Fitting a nanobody to a Spo0A domain

An arginine projects from a helix of the target, sharing its binding site with several leucines and a tyrosine. The target is the sporulation initiation factor Spo0A C-terminal domain-containing protein of Flavonifractor plautii. All structures and outcomes here are computed predictions, with nothing measured at the bench.

Target: MTNFTLSPTFDAANASQKAELLLRRLGVRRNLVGFDYTVYMSVQVAANPSSLQLITKRLYRETAKQFHTTSIAVERAVRTVIGDCWKLEDHSLLDTLAGRRLTRSPSNSVFIDLVAGYLRYPLS

Starting nanobody: QVKLEESGGGLVQAGGSLRLSCAASGSTSSIFHMGWFRQAPGKEREFVADISVKDGRTYYADSVKGRFTIYRDNYKNTVYLQMNSLKPEDTAVYYCNAFTSDRLREYWGQGTQVTVSS

The two are predicted to dock like this:
């Protein structure tokens, strides 16, 4: 897992663990390659929220470099992660994370923003 | 607030079994998941097992899969961890965890020591 350089008070290792557990609780299969991509991207955005504005130009590319893959593969893999979260029978945790009842699955950028927002709260 | 009380830790020989219990009290209606983590001295706390309160779905760390079983009492906010085929590397303080859906908040017990001797 890559360390952040932007804030001395942000604990990237703690945030990665928190993101992993959230994804498991959202129902994401651990063997999806997008699992690790989503953790990485969410931690990056949690440390530096402006990086989300550059998802196509920067965040996917940086993630692809970190994991030795392509930007297109990263984008597709995150969509698959969201698919696991969106299963029709029970997406109530995803609704709580969003703060509203969702009528359609979120975009990659919305989903990453929701996870990153969760990571910014102190651990109990 | 949610309070968690663990019990069932102790000393056991390698290959043995132990069952941990965790009882939740307080504002328990919003608990969405309960689970177990563990921490050896000088190491990071690591995930062990988790169970969904709503549908009973479980998942496990790879290191314990097939050996540990998490389950819940239908009538109580109590979760159990049955630990079989214990190994010395399972030695740790085991922490109960509860996750609430209304605030996405984690609650932790004080921990119970499990020691596996060779």

Numbering is sequential along each chain and follows no antibody scheme. The arginine is target R25, initially surrounded by binder H33, D50, N97, F99 and E106. Each step makes one or more swaps in the incumbent, the best nanobody so far.

Q: In predicted binding, is the variant with S101→L, E106→Y and Y107→S an improvement or a regression?

A: A large regression, so the start remains the incumbent. Of these CDR3 residues, E106 forms a salt bridge with target R25, S101 grazes target T96, and Y107 has no steady partner. The variant cannot be placed reliably. Losing the negative charge is a plausible cause, but the step does not isolate it.

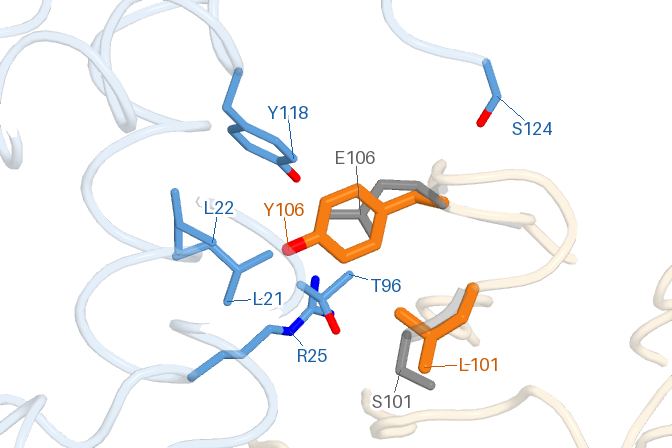
E106→Y and S101→L laid onto the earlier pose, with old side chains gray, new ones orange, and target residues including R25 and T96 blue. Each close-up shows one of several predicted models, with close polar atoms joined by dashes; the description keeps to bonds found in a majority of the models.

Q: What is the likely effect of F32→Q, Y59→W and E106→Y?

A: Likely a large loss in predicted binding, with no trustworthy pose. The acid facing target R25 disappears again. Meanwhile, CDR1's F32, against target L93, turns polar, and CDR2's Y59, against target R24, grows bulkier. Any of these could contribute.

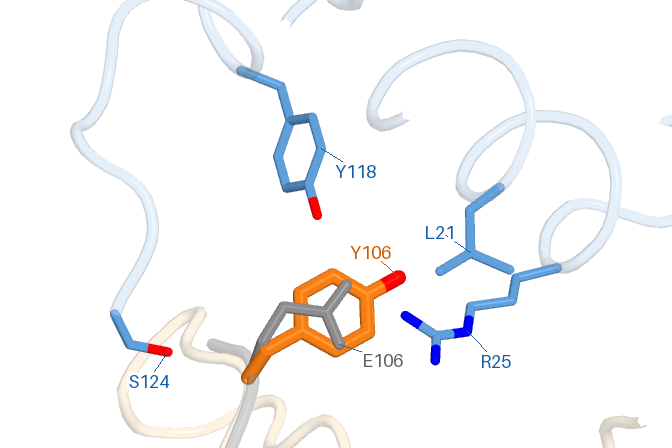
E106→Y laid onto the earlier pose, beside target L21, R25, Y118 and S124.

Q: With D50→N, Y59→R and E106→S, is modelled binding better, worse or the same?

A: Far worse, and the placement is uncertain. Both acids that pair with target R25 become neutral, and an arginine replaces the ring beside target R24. Less attraction and more repulsion could together explain the result.

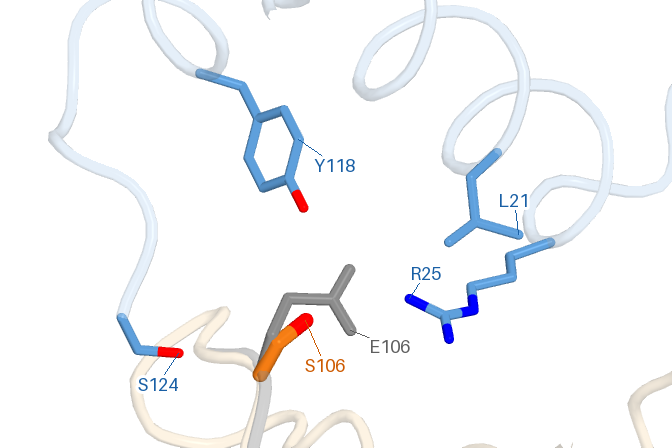
E106→S laid onto the earlier pose, near target L21, R25, Y118 and S124.

Q: Is tighter or looser binding expected after H33→Q, F99→L and L104→N?

A: Much looser, by prediction, with no dependable structure. In the incumbent, H33 leans on target R25, F99 spans target R25, L93 and Y118, and L104 covers target T96, L97 and Y118. Removing two rings and making a leucine polar may leave this surface poorly covered.

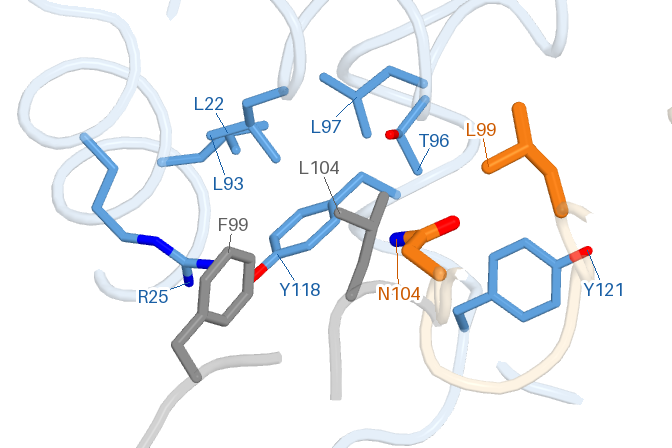
L104→N and F99→L among target R25, L93, T96, L97 and Y118.

Q: What happens to affinity when N97→V, F99→Y and S101→R are introduced?

A: Computed affinity falls sharply, and no clear pose emerges. Valine cannot keep binder N97's hydrogen bond to target R25, tyrosine brings a hydroxyl to F99's largely nonpolar contacts, and arginine adds bulk and charge near target T96. Their effects cannot be separated here.

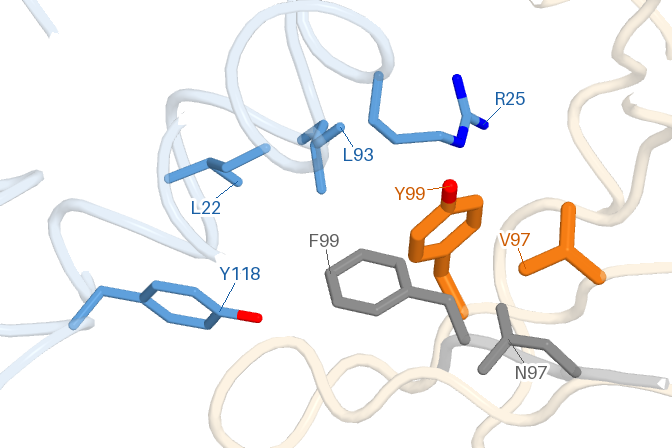
F99→Y and N97→V with target L22, R25, L93 and Y118.

Q: Is S101→Q a predicted improvement or a regression?

A: Neither; it performs on par, and the start stays. Where serine only brushes target T96, the longer glutamine hydrogen-bonds to target S92. The pose shifts and binder L104 reaches target L93, yet these new contacts bring no net benefit.

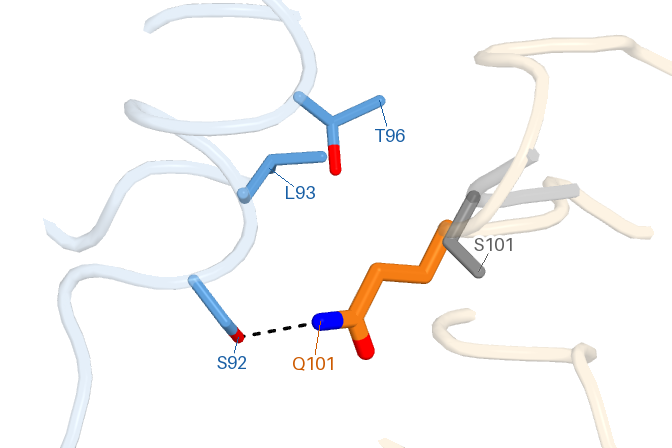
S101→Q beside target S92, L93 and T96.

Q: What is the likely effect of D55→E?

A: Likely a gain in modelled binding, and this becomes the incumbent. In CDR2, D55 sits close to another acid, target D90. Glutamate, one carbon longer, instead skims target L88, perhaps easing repulsion. As the nanobody shifts, its H33 hydrogen-bonds to the backbone of target R25, while its S101 meets target L93 and bonds through its own backbone to target T96. Binder F99 leaves target Y118.

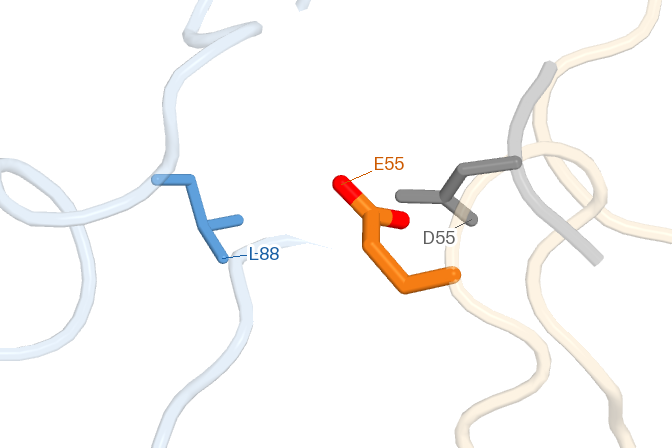
D55→E next to target L88.

Q: Is L104→F predicted to bind better, worse or the same?

A: Worse, so leucine stays. This CDR3 residue now rests against target T96 and Y118; phenylalanine also reaches target L22, L26, L93, L97 and L123. However, the pose moves: binder F99 and S101 lose target L93, binder K54 loses target D90, and framework E44 approaches the like-charged target D11. The ring seems to fit at the expense of other contacts.

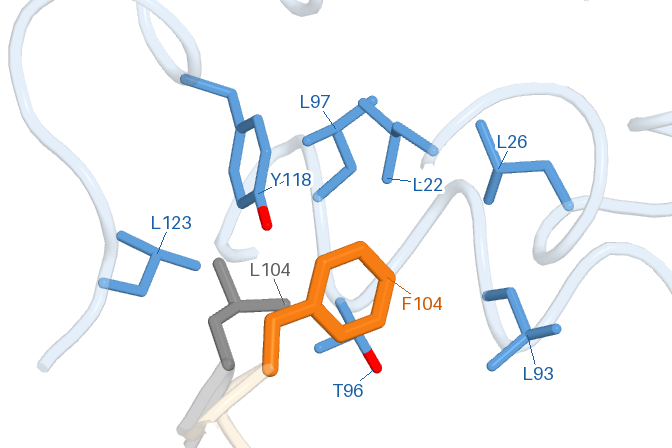
L104→F among target L22, L26, L93, T96, L97, Y118 and L123.

Q: Tighter or looser predicted binding after T28→V?

A: Neither, really, and the swap is not kept. Replacing a hydroxyl with a methyl probably matters little because neither residue at this CDR1 position steadily contacts the target.

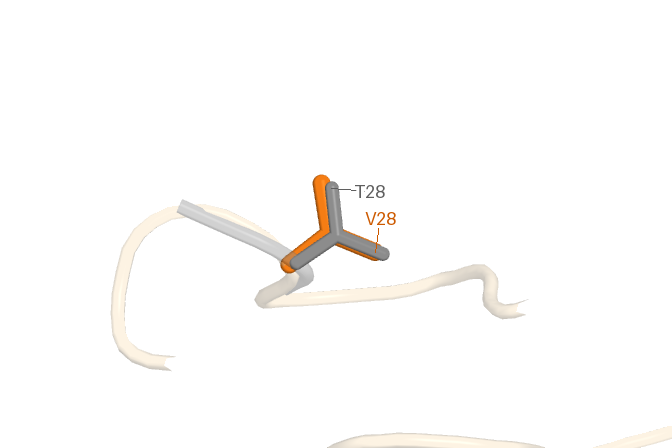
T28→V, with no target residue near enough to draw.

Q: What happens to affinity with N97→D?

A: Predicted affinity falls, and asparagine stays. Its hydrogen bond to target R25 becomes a salt bridge, so contacts alone do not explain the loss. One possibility is that stripping water from a charged side chain costs more than the pairing returns.

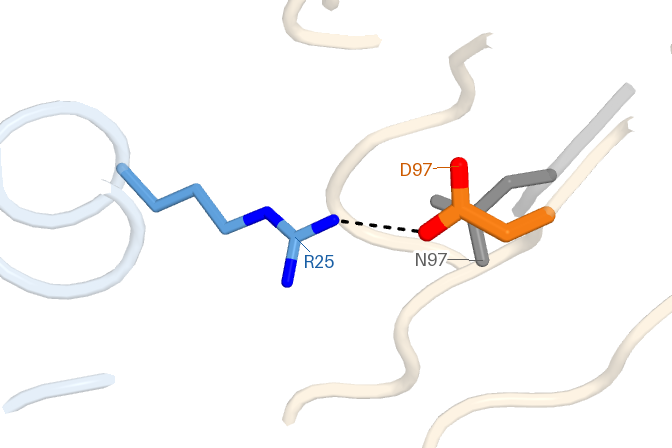
N97→D facing target R25.

Q: In computed binding, is F99→L an improvement or a regression?

A: A regression. Leucine keeps phenylalanine's contacts with target R25 and L93 and adds target Y118, but the nanobody moves. Its E55 nears the negative charge of target D90, its K54 leaves that residue, and its S101 loses target L93 and T96. New contacts from binder F32 to target T96 and binder E106 to target Y118 do not compensate. The flat ring may hold a more favorable pose.

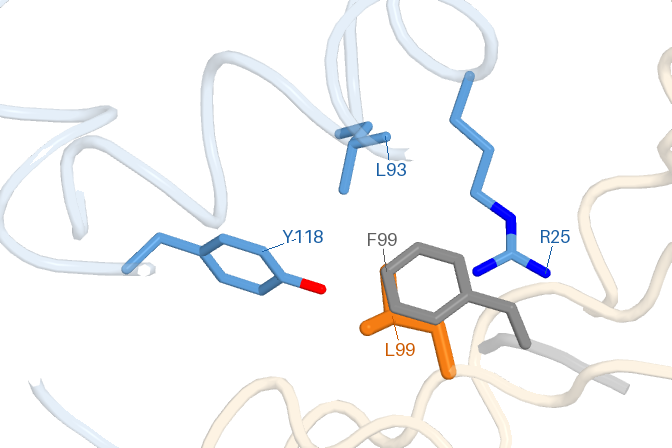
F99→L with target R25, L93 and Y118.

Q: What is the likely effect of N97→V alone?

A: Likely a large loss in predicted binding. Valine's side chain cannot hydrogen-bond to target R25, and the complex has no reliable arrangement. Together with the aspartate result, this suggests that the position suits a polar but neutral residue.

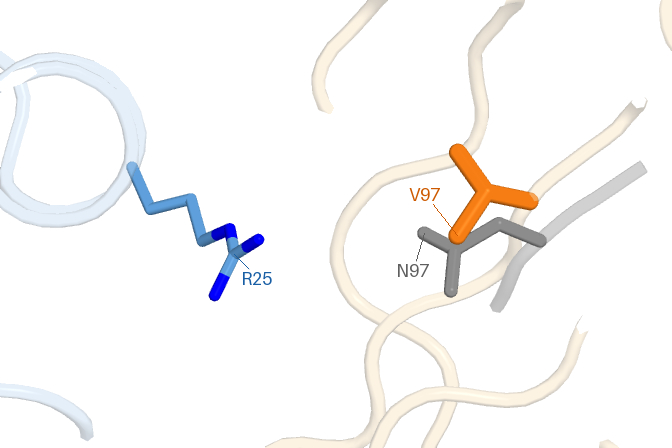
N97→V facing target R25.

Q: Is modelled binding better, worse or the same with Y59→L?

A: Better, and the swap joins E55 in the incumbent. Leucine lies against target R24 as tyrosine does, suggesting that a smaller nonpolar group suffices. Elsewhere, binder F32 gains target S92 and T96, and binder F99 regains target Y118, while binder S101 loses target L93 and its backbone bond to target T96. The benefit may lie in this rearrangement.

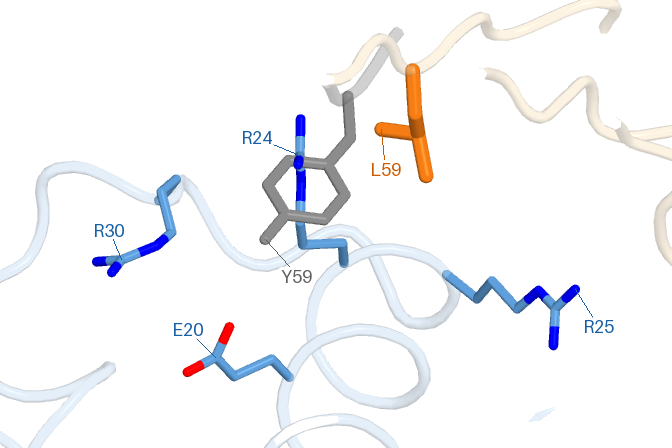
Y59→L near target E20, R24, R25 and R30.

Q: Tighter or looser binding after H33→I, S101→T and E106→D?

A: Tighter, by prediction, and all three carry forward. Isoleucine keeps histidine's contact with target R25, and the shorter aspartate preserves the salt bridge to it. Threonine settles against target L93, where serine only grazes target T96. Binder E55 now hydrogen-bonds to the backbone of target E89 and D90, despite E89's nearby charge. Binder F32 gives up target S92 and T96, and framework F47 leaves target L21. No single swap can claim the gain.

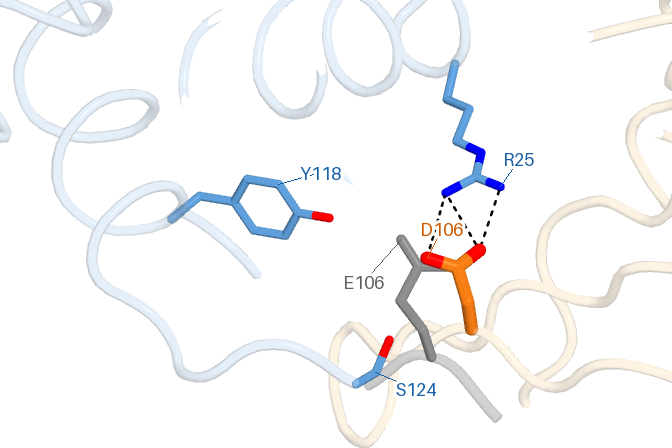
E106→D beside target R25, Y118 and S124.

Q: What happens to affinity with E55→D, F99→L and T101→I?

A: Computed affinity falls steeply, so the incumbent stands. The shorter acid loses the backbone bonds to target E89 and D90, leucine only skims target R25, L93 and Y118, and isoleucine meets target T96 instead of L93. The shifted pose gains salt bridges from binder D50 to target R25 and binder K54 to target D90, apparently too little to offset the combined losses.

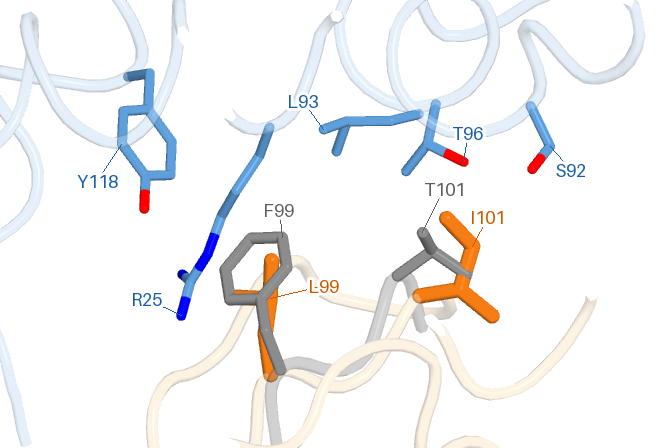
T101→I and F99→L with target R25, S92, L93, T96 and Y118.

Q: Is R103→E a predicted improvement or a regression?

A: Neither; it performs on par, and arginine stays. Neither side chain at this CDR3 position holds a lasting target contact, which probably explains why reversing the charge does so little.

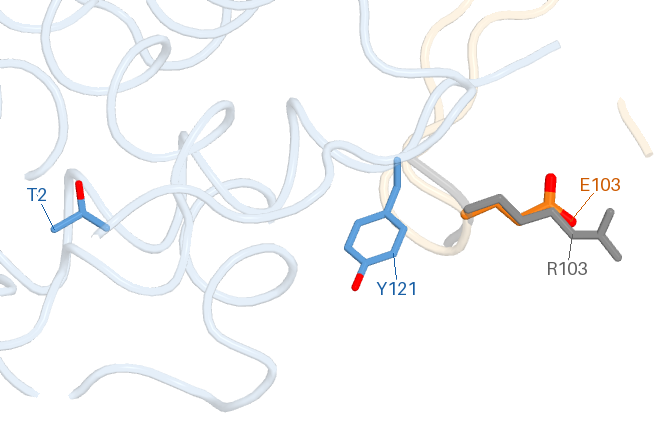
R103→E with target T2 and Y121.

The best design overall carries H33→I, D55→E, Y59→L, S101→T and E106→D. It is predicted to bind far better than the start, with moderate confidence in its interface.

Final nanobody: QVKLEESGGGLVQAGGSLRLSCAASGSTSSIFIMGWFRQAPGKEREFVADISVKEGRTLYADSVKGRFTIYRDNYKNTVYLQMNSLKPEDTAVYYCNAFTTDRLRDYWGQGTQVTVSS

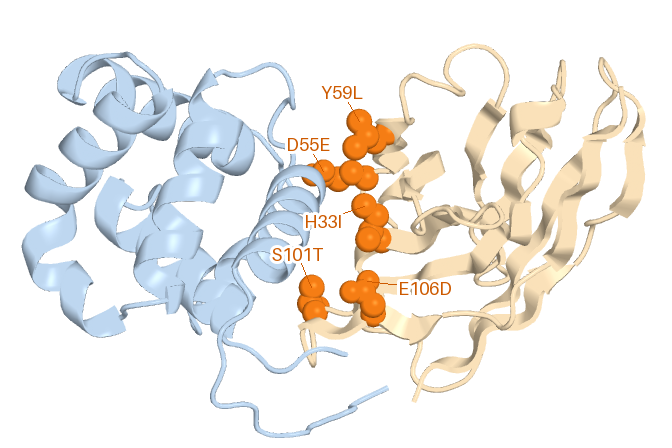
The final complex, with the target pale blue, the binder pale orange, and side chains that differ from the start as orange spheres.

The predictions favor surrounding target R25 with mixed chemistry: an acid at binder position 106, a neutral hydrogen-bonding asparagine at 97, and phenylalanine at 99, with isoleucine fitting at 33. The evidence for 33 and 106 comes only from combined swaps. Around this center, binder F32, F99 and T101 cover target L93, binder L104 covers target T96, L97 and Y118, and framework F37 meets target L21. In CDR2, the predictions prefer leucine at 59 against target R24, and glutamate at 55, long enough to reach the target's loop backbone.

They disfavor valine or aspartate at binder position 97, leucine at 99, phenylalanine at 104, and combinations that remove the acid at 106. An extra contact or salt bridge is no guarantee of a predicted gain, especially when it displaces contacts elsewhere.